The target is an XkdX family protein from Bacillus, possibly a single domain of it, with this sequence: MKKLNFWVYALFYKWASTEMVKQAMGYNDCSAEDLAEGVAAHYITPEEFQEITGETYENYKNVMS

The site of interest spans helices and loops in its N-terminal half. The binder is a nanobody that starts as: QVQLVESGGGLVQAGGSLRLSCAASGFTSPIYGAWWYRQAPGKEREWVAAIILEIGLTWYADSVKGRFTISRDNAKNTVYLQMNSLKPEDTAVYYCNVLSRDSSGRVRQYWGQGTQVTVSA

Residues are numbered sequentially along each chain, not by an antibody scheme. All structures and binding effects here are computed rather than measured. Each trial mutates the parent sequence, meaning the best design so far.

The starting nanobody has no reliable pose on the target, so its CDR2 residue A50 has no contacts to assign. Does A50->L raise, lower or preserve binding? It is predicted to preserve it. The larger side chain leaves the pose unresolved, and the parent sequence keeps alanine.

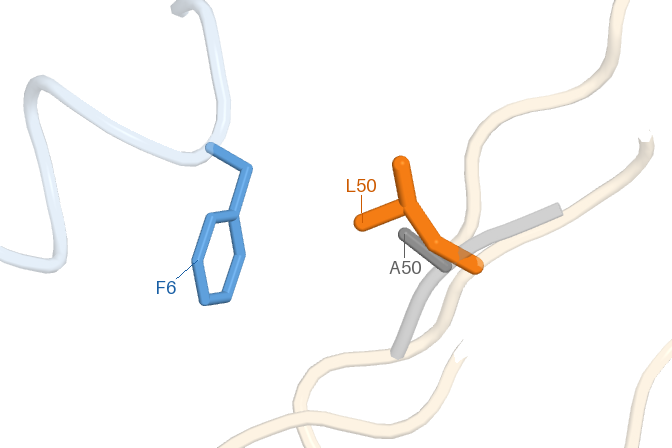
A50->L beside target F6, with the old side chain in gray, the new one in orange and the target in blue. In every panel, a dashed line is a polar contact in that particular model; the text goes by what most predictions agree on, which may be fewer bonds.

Binder I55 in CDR2 and V107 in CDR3 likewise have no defined partners. Do I55->L and V107->N together improve recognition of the target? Yes, predicted recognition improves, and both join the parent sequence. A pose emerges in which L55 rests against target Y9 and Y13, while N107 meets target W15 and hydrogen-bonds to the backbone of K14. Both the hydrophobic packing and the polar contact could help, so neither mutation takes sole credit.

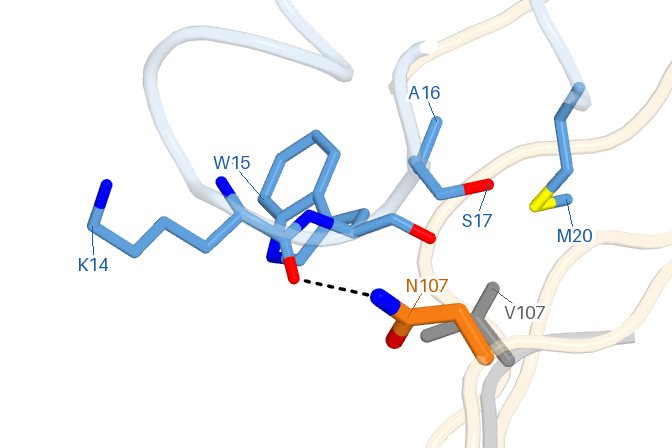
V107->N with target K14, W15, A16, S17 and M20.

Binder L57 in CDR2 lies against target K3 and Y9. Does L57->M do anything to binding at all? Not really, it is predicted to be neutral, and leucine stays. Methionine, a similarly sized hydrophobe, reaches the same partners, although binder L55 loses touch with target Y9.

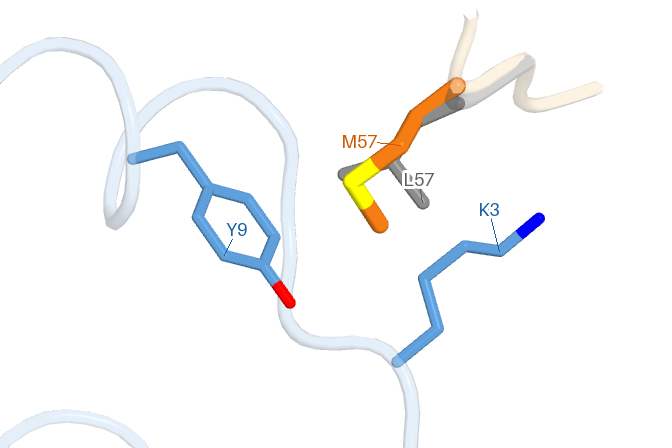
L57->M with target K3 and Y9.

Next along CDR2, binder T58 hydrogen-bonds to target K3 through its own backbone. Could T58->I boost affinity? No, predicted binding stays level, and the mutation is left out. The bond survives, probably because a main-chain contact asks little of the side chain.

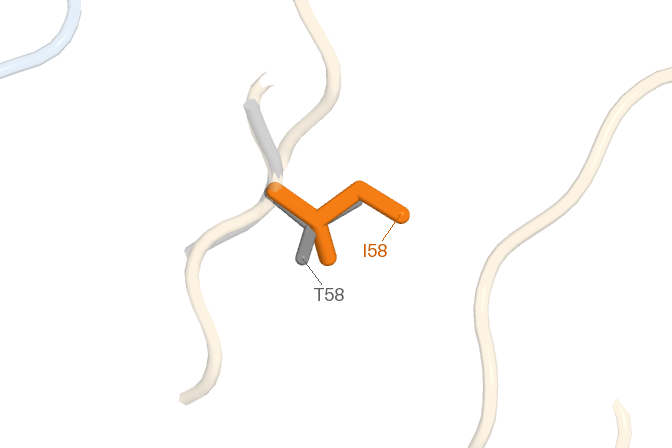
Close-up of T58->I in the binder.

Binder I51 in CDR2 only grazes target F6, while N107 engages target K14 and W15. If I51->S and N107->L went in, would the complex be more or less stable? Less stable, by prediction, so neither is kept. The variant has no dependable pose, and this trial cannot divide the blame.

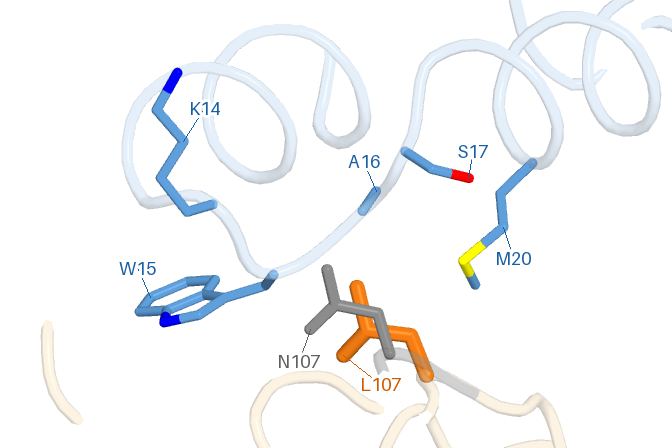
N107->L with target K14, W15, A16, S17 and M20.

Binder W59 in CDR2 contacts target K3, N5, F6 and Y9 and hydrogen-bonds to the backbone of L4. In CDR3, R101 just brushes target K14. Do W59->T and R101->Y raise, lower or preserve binding? They lower predicted binding sharply and are discarded. No clear pose remains. Threonine's inability to cover the same surface as tryptophan is a plausible cause, though the new tyrosine may contribute.

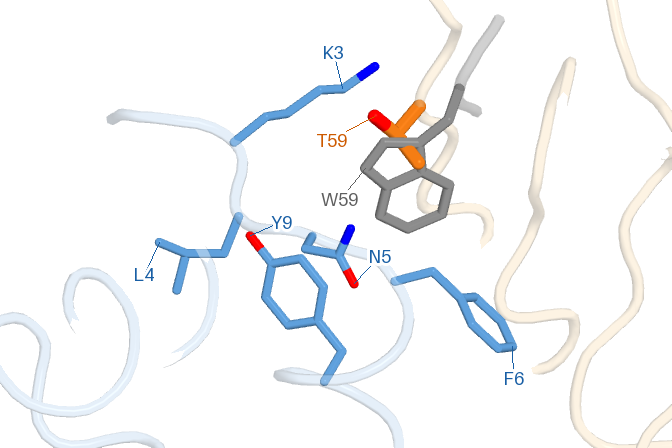
W59->T with target K3, L4, N5, F6 and Y9.

Binder Y32 in CDR1 leans on target W15, and L57 on target K3 and Y9. Do Y32->K and L57->E improve recognition? No, predicted recognition is far worse, and the parent sequence stands. The binder can no longer be placed reliably. Both mutations put charges at packing positions, where shedding water is likely to be costly.

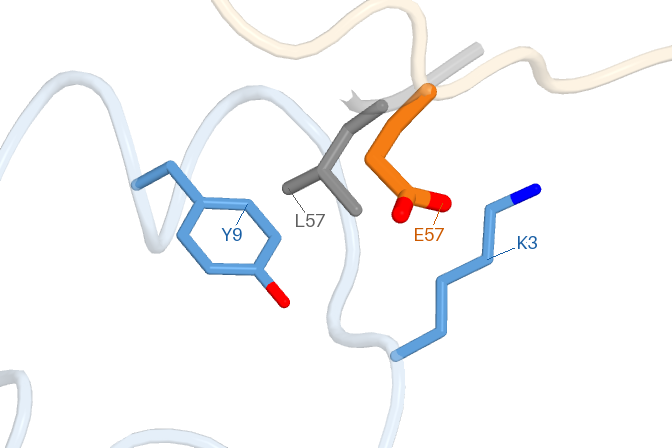
L57->E with target K3 and Y9.

Binder I52 in CDR2 touches the rings of target F6 and W15. Does I52->V do anything to binding? Yes, it weakens it in the prediction, so isoleucine stays. Valine keeps both partners but, being a carbon smaller, probably fills the space less snugly.

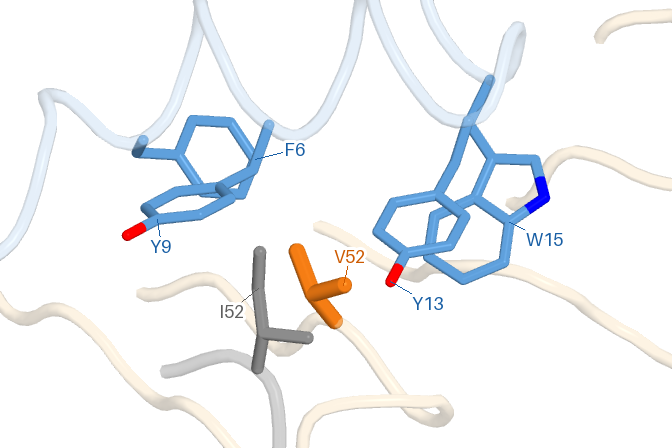
I52->V with target F6, Y9, Y13 and W15.

Could I52->S, at that same contact with target F6 and W15, boost affinity? No, it is expected to reduce binding and is dropped. This time the pose becomes uncertain too. Taken with valine, the small, polar serine suggests that this position needs hydrophobic bulk.

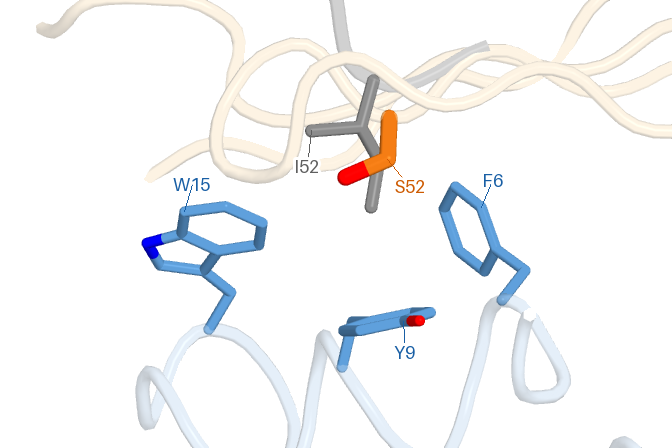
I52->S laid onto the parent's pose, with target F6, Y9 and W15.

Binder L57 and W59 share target K3 and Y9, and W59 also reaches target L4, N5 and F6. With L57->E and W59->E, would the complex be more or less stable? Much less stable, as computed, and neither mutation is retained. No convincing pose is found. Glutamate might seem a good match for the target's lysine, but any attraction apparently fails to repay the lost nonpolar packing.

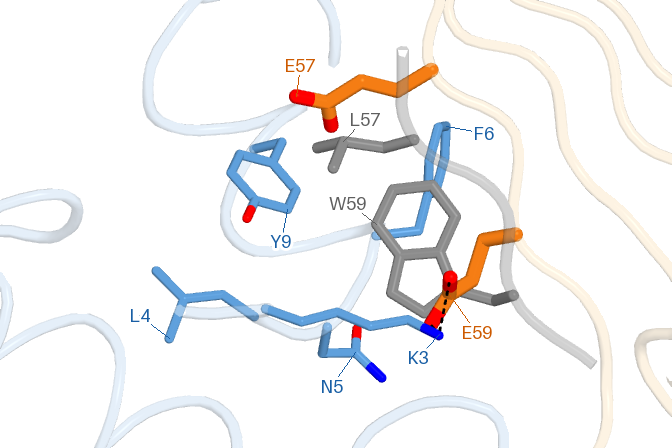
W59->E and L57->E with target K3, L4, N5, F6 and Y9.

Binder N107 bonds to the backbone of target K14 and sits against W15. Does N107->L alone raise, lower or preserve binding? It greatly lowers predicted binding, so asparagine remains. The variant lacks a settled pose. Leucine's side chain is bulkier and cannot hydrogen-bond, which may make it a poor fit so near the target's backbone.

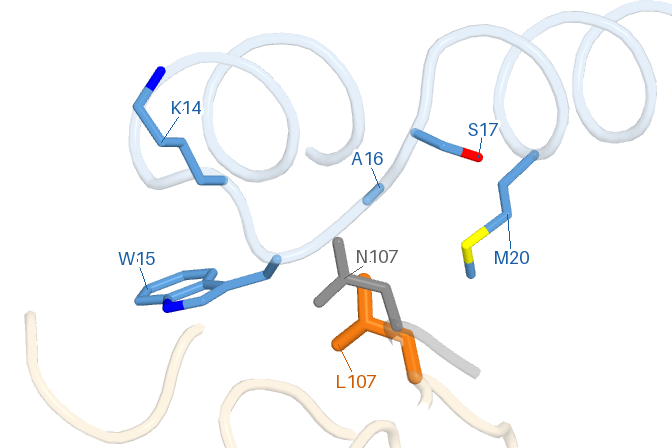
N107->L with target K14, W15, A16, S17 and M20.

Back in CDR1, binder Y32 rests on target W15. Does Y32->L improve recognition? No, modelled recognition worsens, and the mutation is set aside. Leucine still meets W15, but binder L99 in CDR3 loses target F6. A hydrophobic contact with W15 is apparently not all that matters here.

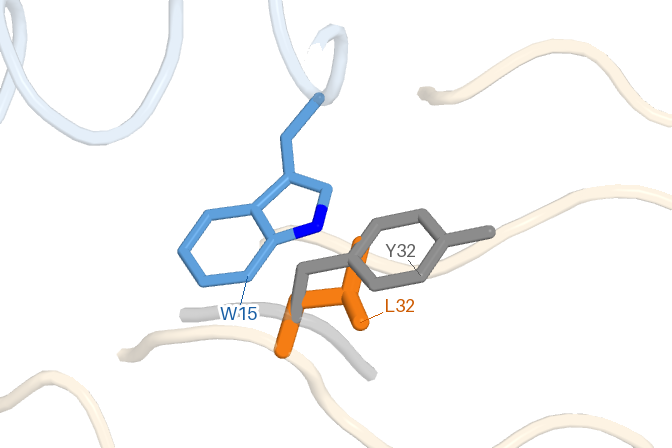
Y32->L beside target W15.

Does N107->Y, at the binder's contact with target W15 and the K14 backbone, do anything to binding? Yes, it is predicted to weaken it, and the parent sequence is unchanged. Tyrosine lies against both residues and hydrogen-bonds to W15, but the K14 backbone bond disappears, and binder L99 parts from target F6. Like leucine, it may be too large for the spot.

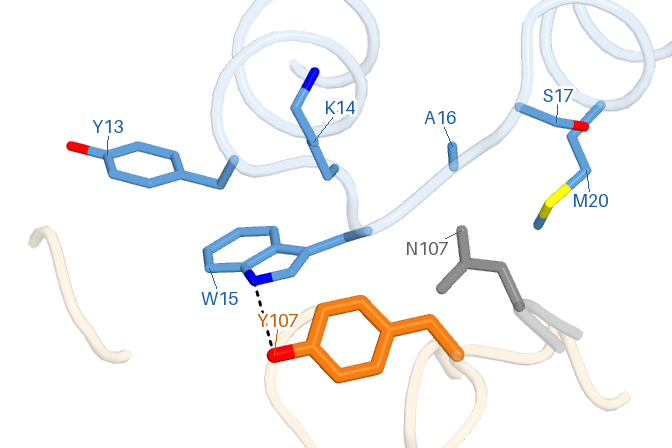
N107->Y with target Y13, K14, W15, A16, S17 and M20.

Could Y32->N, which replaces the binder's ring beside target W15 with a small amide, boost affinity? Yes, predicted binding rises, and the mutation enters the parent sequence. Asparagine still touches W15, while target W7 gains binder L99 as a partner and loses binder Q109. A compact, neutral polar residue may let the loops settle better than tyrosine or leucine does, though the contacts offer no clear explanation.

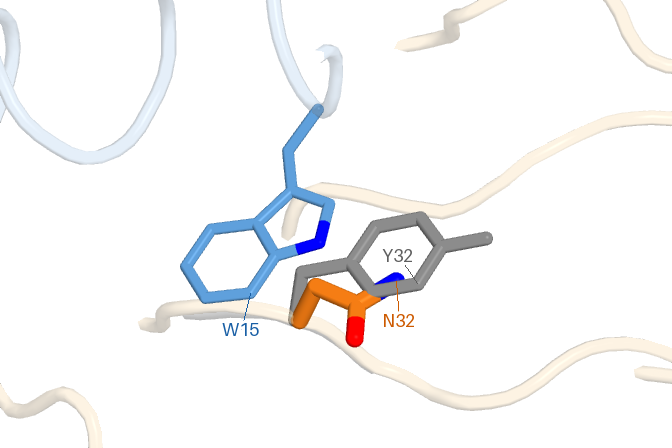
Y32->N beside target W15.

Binder L57 still lies against target K3 and Y9. If L57->I went in, would the complex be more or less stable? Less stable in the model, so leucine is retained. Isoleucine keeps those partners, but binder L55, L99 and N107 lose target Y9, W15 and A16, respectively. Since methionine is tolerated, the trouble may be isoleucine's branch next to the backbone.

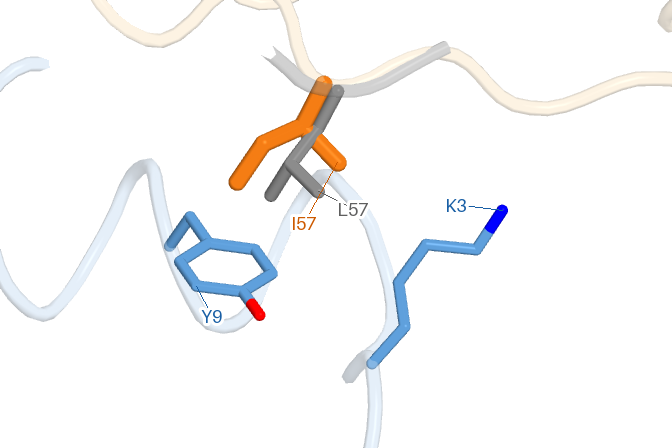
L57->I with target K3 and Y9.

Binder I51 makes only glancing contact with target F6. Does I51->L raise, lower or preserve binding? It lowers computed binding and is not adopted. Leucine is just as marginal a partner for F6, yet binder L57 loses target K3 and binder L99 loses target W15. This position may act indirectly, by supporting the nanobody's binding surface.

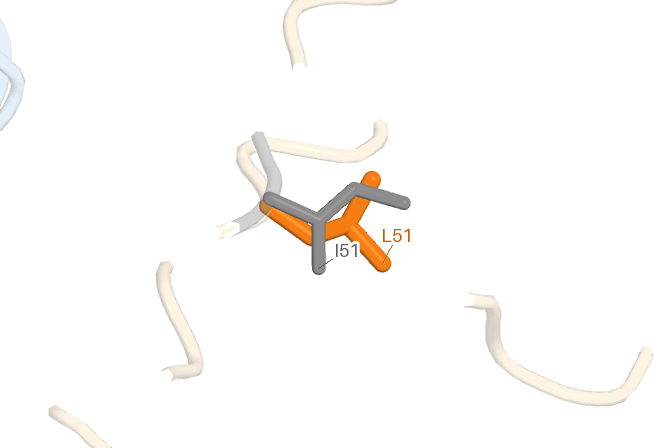
Close-up of I51->L in the binder.

Binder G33 in CDR1 has no side chain and scarcely reaches target F6. Does G33->I improve recognition? Yes, predicted recognition improves, and the mutation is carried forward. Isoleucine settles against target W15, plausibly filling an empty space. Binder N32 gains a hydrogen bond to W15, and in the framework Y37 bonds to target D29 while W47 meets target F6. These gains seem to outweigh binder I52 and L99 losing target F6, and L55 losing target Y9.

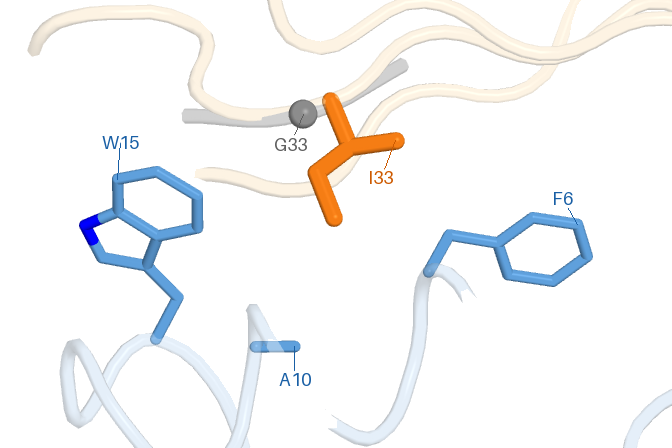
G33->I with target F6, A10 and W15.

Binder E54 in CDR2 has no consistent partner, while N107 bonds to the backbone of target K14 and now touches W15, A16 and M20. Do E54->I and N107->P do anything to binding? Yes, they are predicted to strengthen it, and both are kept. I54 adds packing against target W15, and binder Q109 reaches target M20. The compact P107 gives up the hydrogen bond but retains target W15, A16 and M20. Extra hydrophobic contact or a stiffer CDR3 could explain the gain, but neither mutation is tested alone.

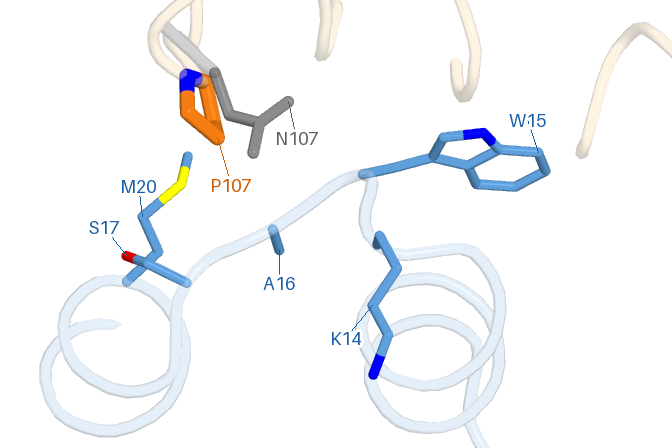
N107->P with target K14, W15, A16, S17 and M20.

That variant is the best design overall, with a confidently modelled interface and far better predicted binding than the start. It carries Y32->N, G33->I, E54->I, I55->L and V107->P, the last by way of asparagine, and reads: QVQLVESGGGLVQAGGSLRLSCAASGFTSPINIAWWYRQAPGKEREWVAAIILILGLTWYADSVKGRFTISRDNAKNTVYLQMNSLKPEDTAVYYCNVLSRDSSGRPRQYWGQGTQVTVSA

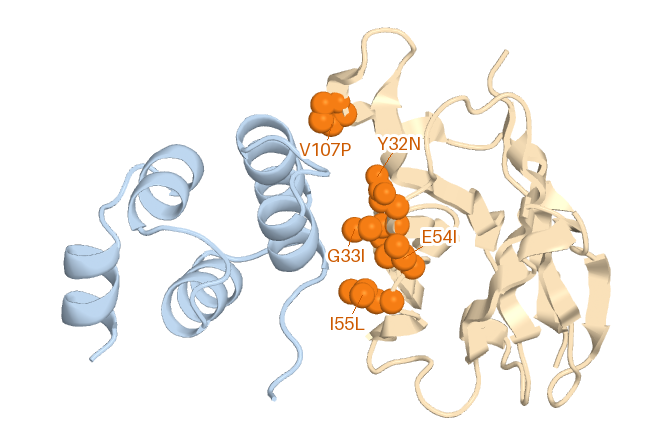
The whole final complex, with the target in pale blue, the binder in pale orange and side chains that differ from the start as orange spheres.

Against this target, the predictions favor a closely fitted, mostly hydrophobic surface over its aromatic residues. Target W15 is surrounded by binder N32, I33, I52, I54, L99 and P107, and target F6 by binder I33, W35, W47, A50 and W59. Binder L57 and W59 cover target K3 and Y9, and binder L55 covers target Y13. Hydrogen bonds complete the fit, running from binder N32 to target W15, from binder Y37 to target D29, from the binder's T58 backbone to target K3, and from binder W59 and R101 to the target backbone at L4 and K14.

The favored binder side chains are a small amide at 32, isoleucine at 33, 51 and 52, leucine or methionine at 57, and a compact asparagine or proline at 107. Isoleucine at 54, leucine at 55 and tryptophan at 59 also look favorable, though, like proline at 107, they are judged only from paired mutations. The predictions argue against shrinking I52, placing leucine or tyrosine at 107 and, again from paired mutations, introducing charge at 32, 57 or 59. They also discourage treating leucine and isoleucine as interchangeable, since at 51 and 57 the shape of the side chain appears to matter even when its size stays the same.